Side-chain replacements in a minibinder against a BolA family regulator

A tyrosine stands on a helix of our target, a BolA family transcriptional regulator from Anaplasmataceae, close to a strand whose backbone is open to pairing. Our starting design, a minibinder of 91 residues, lays its first strand along that one and reaches the helix with a loop.

Target sequence: MNITQEIEKKINDAINVHHISVIDESGDHAGHHFVSQSATSHIKLIVVSDDFSNMTSLARHKLIYKILEEEIKLIHAISLNLYTQDEYRLNK

Starting binder sequence: NIRDLFEIILILPYRLPPSLIPGEDRDYRFLVILYRNKKGESYLFFELIDGDRYILVGIVRIPSFEEISEEAFLKMARRAARRAREVLARQ

Structure prediction before any mutation:
């Protein structure tokens, strides 16, 4: 299972997901290859879940960071975009 | 030394609403970036989002992302907002 599939699986197992998008942006930034960078360097993660209701932005990010602590070690940058359904509809 | 040795780990878009800033009637939107240097030291960079620009308005060394309290984070964000206000006033 590749890293993007593992991320999706772990988040779906841990919280009630309304929408998830795991976007590998590594190819957009590769001017040259380092082994780890050319594998999976930059990920944009979008998670929509009403489990985030009544959570601060920091709390949401800590939750996802903890769920993905092993996967984050294998990538150089991850952008976490964490919304409730209402937030996603209004700001998407 | 910032440009030499930092690796981005996590990017956190953050809105500080005016209800959390004494005497303020606007929000501030930041891109809060978790960096780690080669020594394993972690930093939060607060970049003000101002239209299509990103302006660095705060750098805070932290022991770990998981250990930051809500109160400490809010204090960092308020300090970044004060710096942002000063920067915007010069323009």
């Amino acid at each position: 299972m590749n890293i993007t599939q593992e991320i999706e699986k772990k988040i779906n197992d841990a919280i009630n997901v309304h929408h998830i998008s795991v976007i590998d942006e590594s190819g957009d930034h590769a001017g040259h290859h380092f082994v780890s960078q050319s594998a999976t360097s930059h990920i944009k993660l979008i998670v929509v879940s009403d489990d985030f209701s009544n959570m601060t932005s920091l709390a949401r990010h800590k939750l996802i960071y903890k769920i993905l602590e092993e996967e984050i070690k294998l990538i150089h940058a991850i952008s976490l975009n964490l919304y409730t359904q209402d937030e996603y509809r209004l700001n998407k | 030394n910032i440009r030499d040795l930092f690796e981005i780990i996590l990017i956190l878009p953050y809105r500080l609403p005016p209800s959390l800033i004494p005497g303020e009637d606007r929000d501030y939107r930041f891109l809060v970036i978790l960096y780690r240097n080669k020594k394993g030291e972690s930093y939060l960079f607060f970049e003000l989002i101002d239209g299509d620009r990103y302006i660095l308005v705060g750098i805070v060394r932290i022991p770990s992302f998981e250990e930051i309290s809500e109160e400490a984070f809010l204090k960092m964000a308020r300090r970044a907002a004060r710096r942002a206000r000063e920067v915007l006033a010069r323009q």

Every structure here is predicted, and every statement about binding is drawn from those predictions, with nothing measured. Each mutant is made from the baseline, the best design so far, and compared with it.

1. What happens if we put a tryptophan on the binder's first helix, with E70W? The predicted effect is strongly negative. Binder E70 hydrogen-bonds to target T56 and rests against T56 and L58, whereas the mutant cannot be placed reliably on the target. The large ring probably both forfeits that bond and crowds the spot.

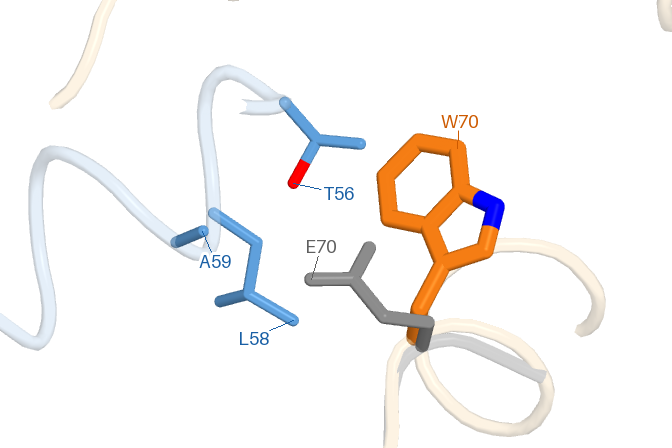
E70W overlaid on the baseline pose near target T56, L58 and A59, with the old side chain gray, the new one orange and target residues blue. Only one of the repeated predictions is pictured each time, with dashes for its possible hydrogen bonds; the text counts only contacts that most of the models share.

2. How does P13V, in the binder's first strand, fare? It is predicted to weaken binding greatly. The proline only grazes target S57, H61, L80 and N81, yet with valine no dependable complex emerges. Such light contacts do not explain the result, though proline's ring may hold the backbone in a useful shape.

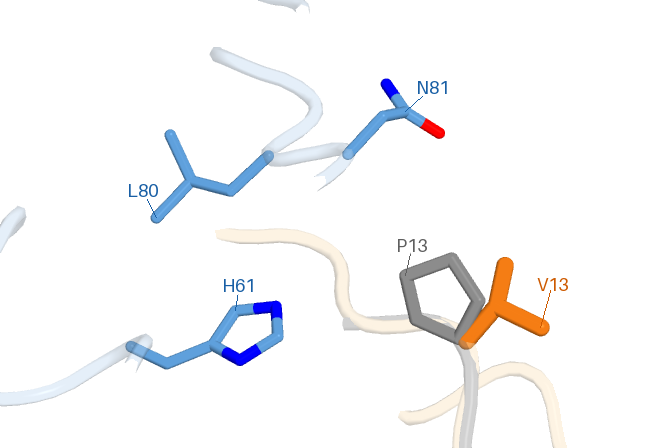
P13V superimposed on the baseline pose, with target H61, L80 and N81.

3. And one position earlier, what does L12M do? This replacement is expected to help. Leucine lies against target H61, while methionine keeps that contact and also reaches S57 and L58. A longer, unbranched, flexible side chain seems to follow the helix surface better. L12M joins the baseline.

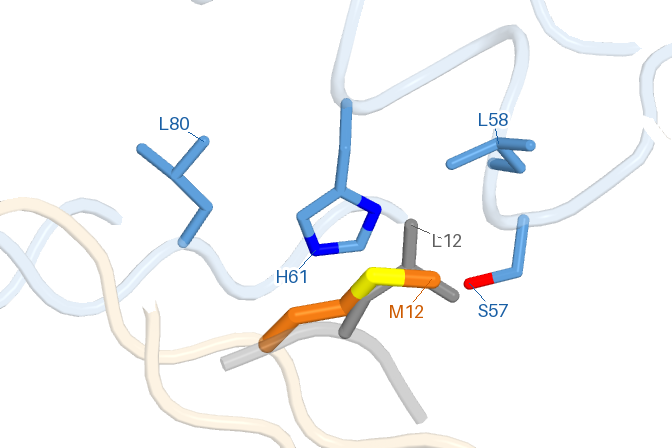
L12M among target S57, L58, H61 and L80.

4. Suppose we shorten another leucine on that strand, with L10A? The predicted effect is negative. Binder L10 sits against target L80 and Y65, the tyrosine we began with. Alanine merely brushes Y65 and I78, and binder M12 loses its contact with target S57. A methyl group is probably too small to fill the hydrophobic space between the target's helix and strand, so leucine stays.

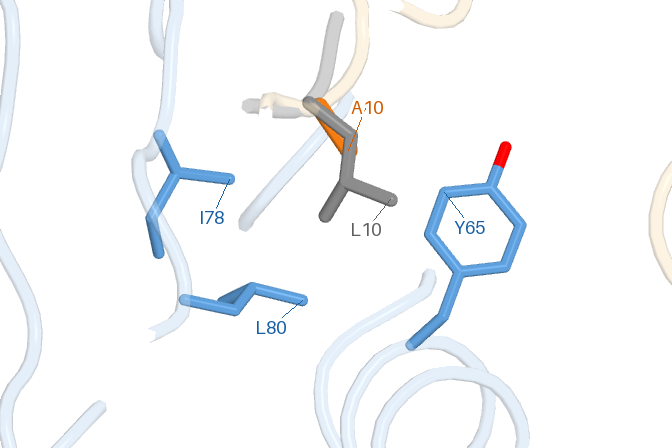
L10A with target Y65, I78 and L80.

5. What about arginine at the next position, I11R? It is predicted to be highly deleterious. Binder I11 forms backbone hydrogen bonds with target I78 and L80 and leans on S79, but the mutant has no trustworthy bound arrangement. Arginine has the same backbone groups, so the likely trouble is a long, charged side chain where a compact, strand-favoring one used to fit.

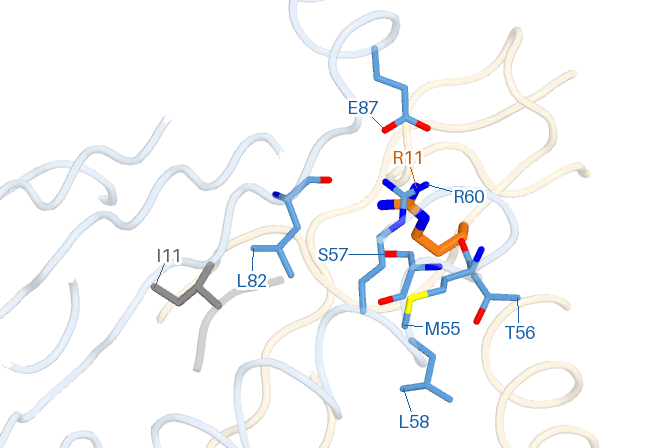
I11R overlaid on the baseline pose, with target residues including S57, R60, L82 and E87.

6. Back on the binder's helix, what would you expect of E70Y? It is expected to hurt badly. The glutamate's contacts with target T56 and L58 give way to a complex too uncertain to interpret. Tyrosine can form hydrogen bonds, but its hydroxyl sits at the end of a rigid ring and presumably cannot stand in for the carboxylate.

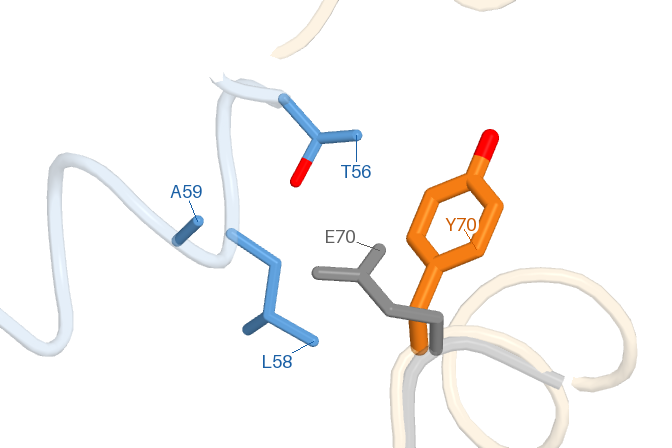
E70Y set onto the baseline pose beside target T56, L58 and A59.

7. One turn along that helix, how does F73V compare? It is predicted to be about neutral. Valine touches target L58 as phenylalanine does. Binder I68 gains a contact with L58, while binder M12 and Y14 lose theirs with target S57. These shifts may offset each other, and the ring appears dispensable, but the baseline keeps F73.

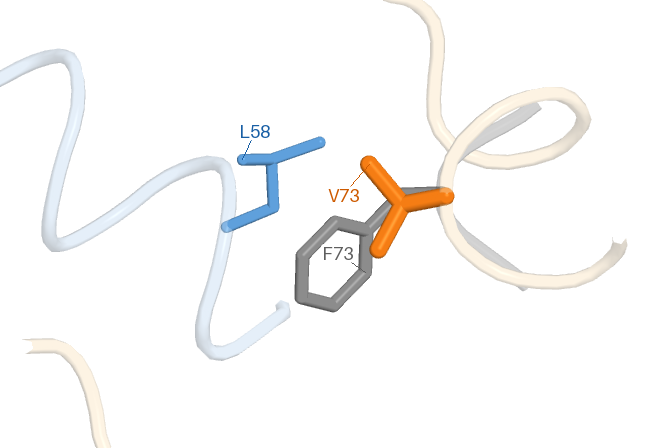
F73V next to target L58.

8. What if we reverse a charge on the binder, with E70R? Binding is predicted to weaken sharply. Where glutamate bonds to target T56 and lies against L58, arginine leaves the binder without a convincing position. Either its length or its inability to accept a hydrogen bond could be responsible.

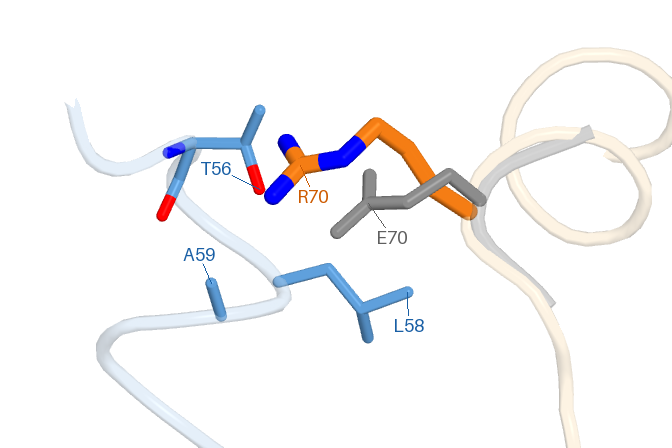
E70R superimposed on the baseline pose, with target T56, L58 and A59.

9. How about a proline at the start of the binder's first strand, I8P? The predicted effect is positive. Isoleucine contacts target A77, whereas proline settles against target F34. Proline often disrupts the middle of a strand but is easier to accommodate at its end, and its ring may suit the aromatic face of F34. We carry I8P forward with L12M.

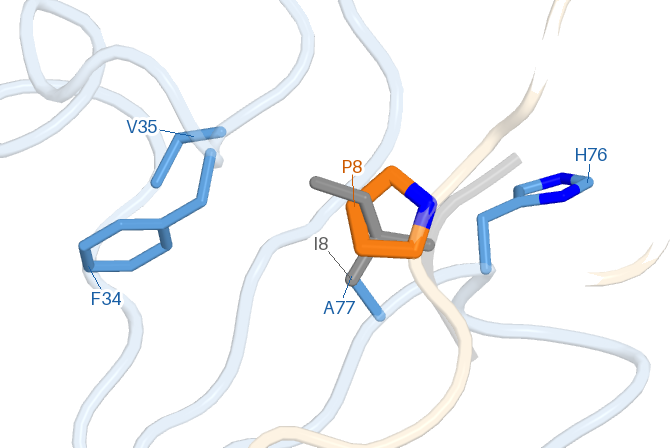
I8P with target F34, V35, H76 and A77.

10. What does arginine do next door, in I9R? The predicted effect is negligible, and the baseline stands. Both residues pair their backbone with target I78. Since that bonding involves no side-chain atoms, it plausibly survives wherever the new side chain has room.

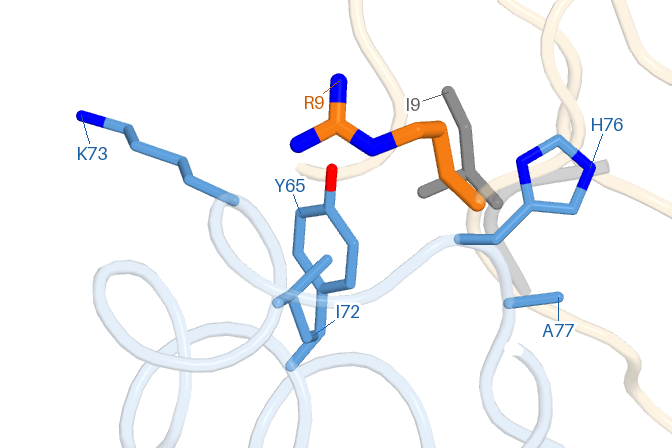
I9R near target Y65, I72, K73, H76 and A77.

11. How does a purely hydrophobic ring fare on the binder's helix, in E70F? It is predicted to be severely deleterious. Phenylalanine's side chain cannot reproduce the hydrogen bond to target T56, and the mutant's placement is unreliable. As with tryptophan and tyrosine, hydrophobic bulk near target L58 seems no substitute for glutamate.

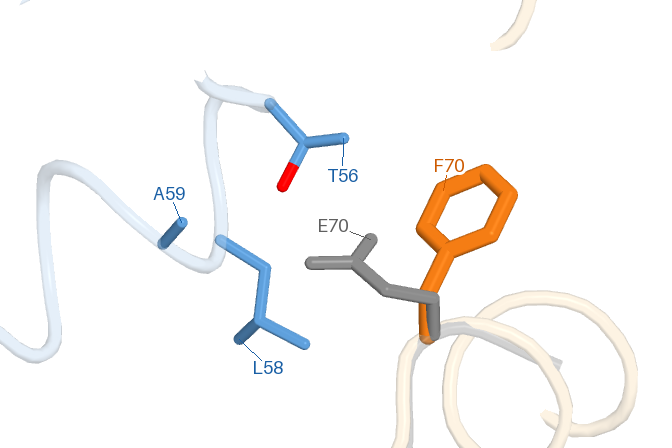
E70F beside target T56, L58 and A59.

12. And if we trim the binder's first strand by one carbon, with I9V? Predicted binding is essentially unchanged. Valine retains the backbone pairing with target I78. Isoleucine, arginine and valine all behave alike, which suggests that this position contributes mainly through its backbone. I9 remains.

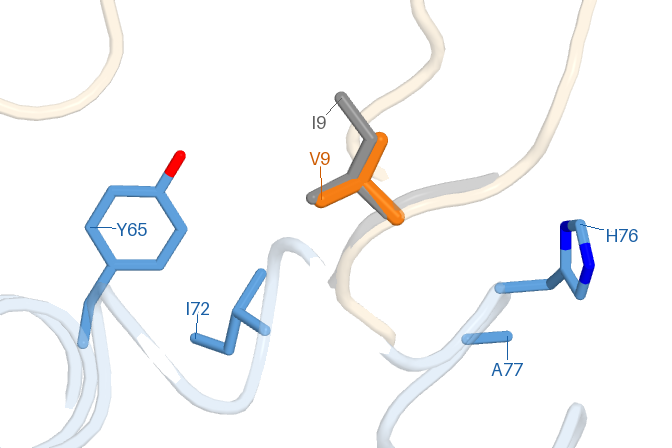
I9V near target Y65, I72, H76 and A77.

13. Turning to the loop before the binder's helix, what comes of F65D? The predicted effect is very negative. Binder F65 nestles against target L58, H61, K62 and Y65, and with aspartate no credible complex is found. A short, charged group would leave that surface uncovered and be costly to take out of water.

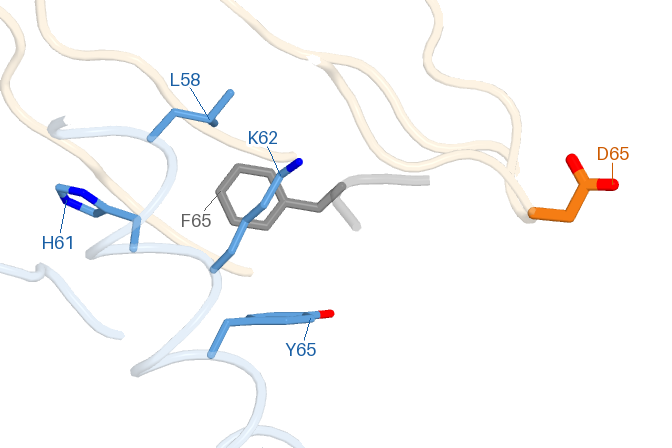
F65D overlaid on the baseline pose, with target L58, H61, K62 and Y65.

14. What if the same binder residue gains a hydroxyl, in F65Y? This is expected to hurt. The new ring meets the same target residues as the old. Elsewhere, binder R3 gains packing and a hydrogen bond with target H33, and binder Y54 reaches target G31, while binder L34 loses touch with target Y65. The contacts do not clearly explain the decline; perhaps the hydroxyl is awkward to bury.

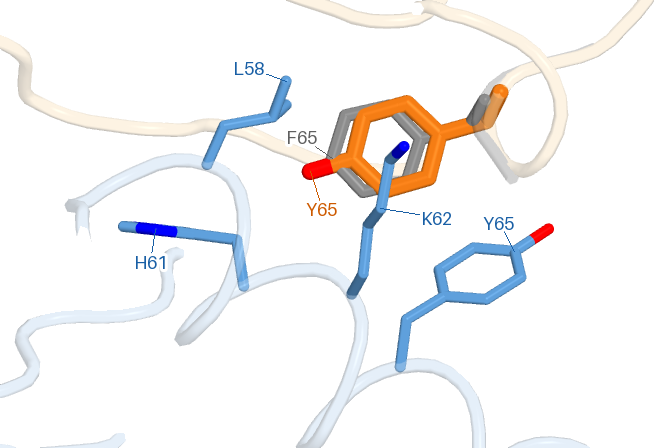
Binder F65Y amid target L58, H61, K62 and Y65.

15. How does a small amide serve on the binder's helix, in E70N? It is predicted to weaken binding, though less drastically than the larger replacements there. Asparagine only skims target T56 and L58, and the hydrogen bond to T56 is gone. It is shorter than glutamate and uncharged, so reach, charge or both may matter.

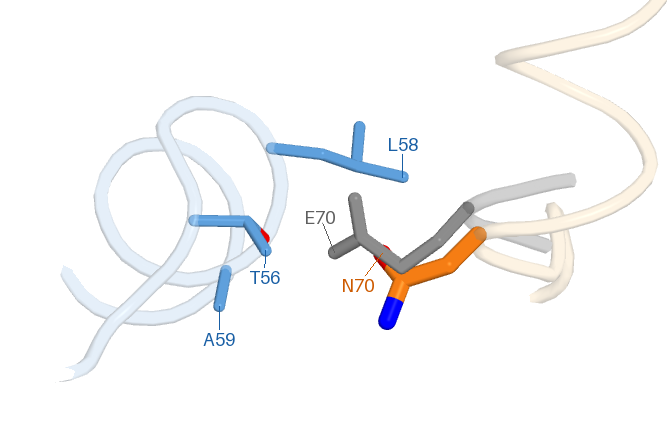
E70N beside target T56, L58 and A59.

16. What follows from removing a ring on the binder's second strand, with Y35A? The replacement is predicted to be beneficial. Neither tyrosine nor alanine makes much contact with target F34, but binder R3 and F6 now close against it, and binder I11 meets target V35. The tyrosine may have been keeping its neighbors away from the target. Y35A enters the baseline.

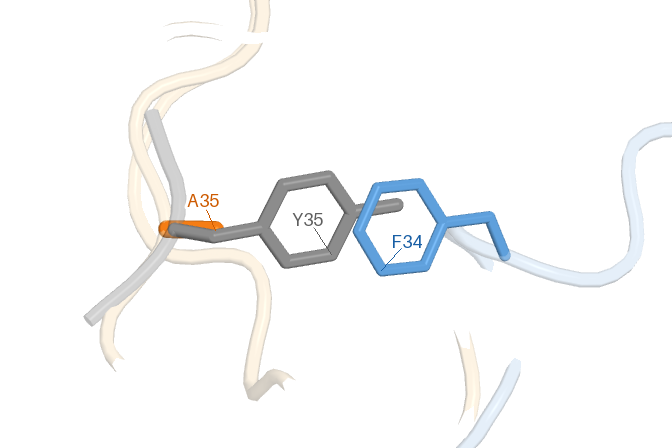
Y35A next to target F34.

17. What does an aromatic residue do in the binder's opening loop, in R3Y? It is expected to make little difference. Tyrosine rests on target F34 as arginine does, and binder P8 picks up a contact with target V35. Either side chain apparently offers F34 an adequate surface, and we keep R3.

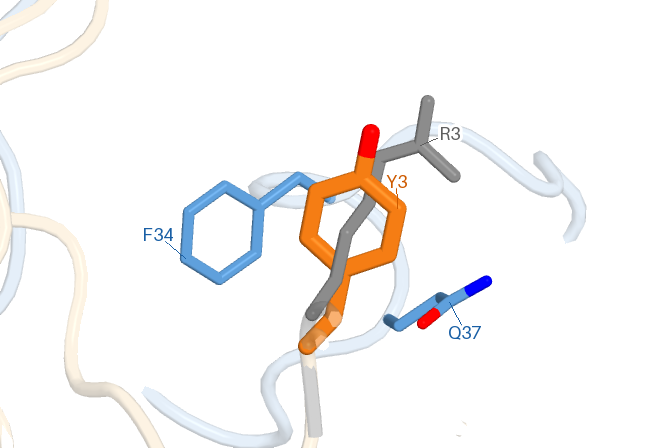
R3Y with target F34 and Q37.

18. Suppose the binder's loop carries a smaller hydrophobic residue, through F65V? The predicted effect is negative. Valine still touches target Y65 but loses the phenylalanine's contacts with L58, H61 and K62. Taken with aspartate and tyrosine, this suggests that the site prefers a side chain both large and nonpolar.

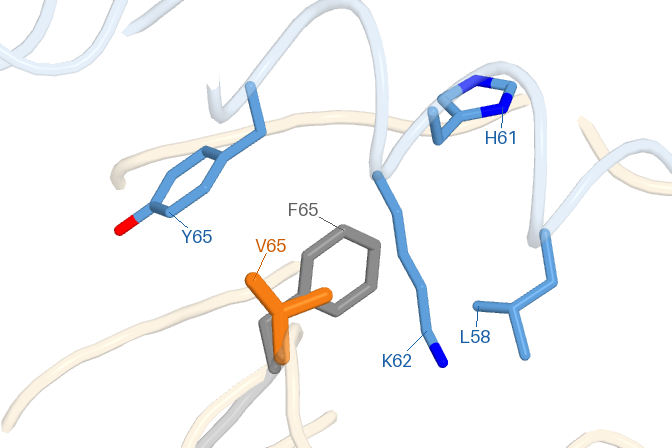
F65V amid target L58, H61, K62 and Y65.

19. What about a polar side chain in the binder's first strand, with M12N? It is predicted to weaken binding substantially. Asparagine keeps target H61, touches L80 and hydrogen-bonds to its backbone, but gives up S57 and L58. Binder I11 gains a backbone hydrogen bond to target S79 and binder P13 meets target N81, while binder R36 loses its bond to target Y65. The new contacts apparently cannot repay the lost hydrophobic cover on the helix.

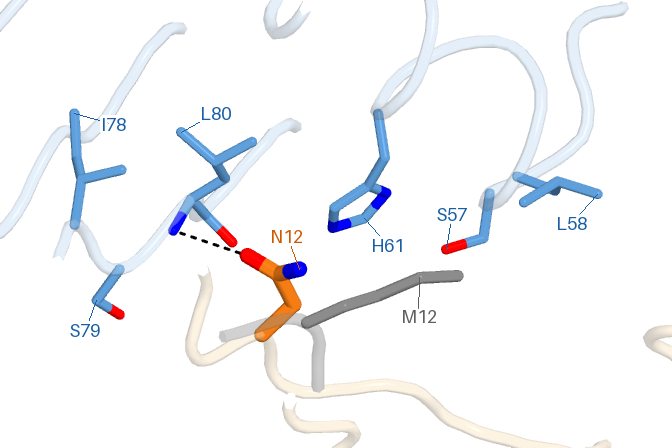
M12N among target S57, L58, H61, I78, S79 and L80.

The best design overall combines L12M, I8P and Y35A. It is predicted to bind far better than the starting design, and its interface is modelled with confidence.

Final binder sequence: NIRDLFEPILIMPYRLPPSLIPGEDRDYRFLVILARNKKGESYLFFELIDGDRYILVGIVRIPSFEEISEEAFLKMARRAARRAREVLARQ

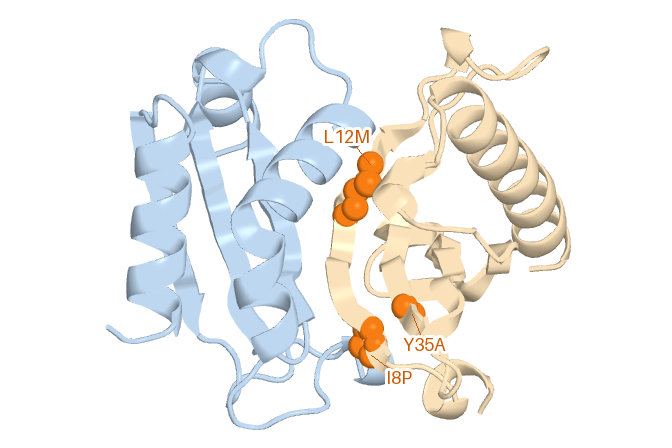
The final complex, with the target pale blue, the binder pale orange and the side chains changed by I8P, L12M and Y35A as orange spheres.

So what does this target want from a binder? The predictions favor a strand that pairs with target I78 and L80 through the backbone of binder positions 9 and 11. Position 9 accepts varied side chains, while position 11 does much better with isoleucine than arginine. Around this pairing, they favor leucine at 10 against target Y65 and L80, methionine at 12 across target S57, L58 and H61, and proline at 13.

On the target's helix, the predictions favor phenylalanine at binder position 65, along with glutamate at 70 to bond with nearby target T56; position 73 can be smaller and still hydrophobic. Around target F34, they favor proline at binder position 8 and a small residue at 35, which seems to let its neighbors approach. They argue against polar side chains at binder positions 12 and 65, shrinking 10 or 65, and exchanging the glutamate at 70 for an aromatic ring, an arginine or a shorter amide.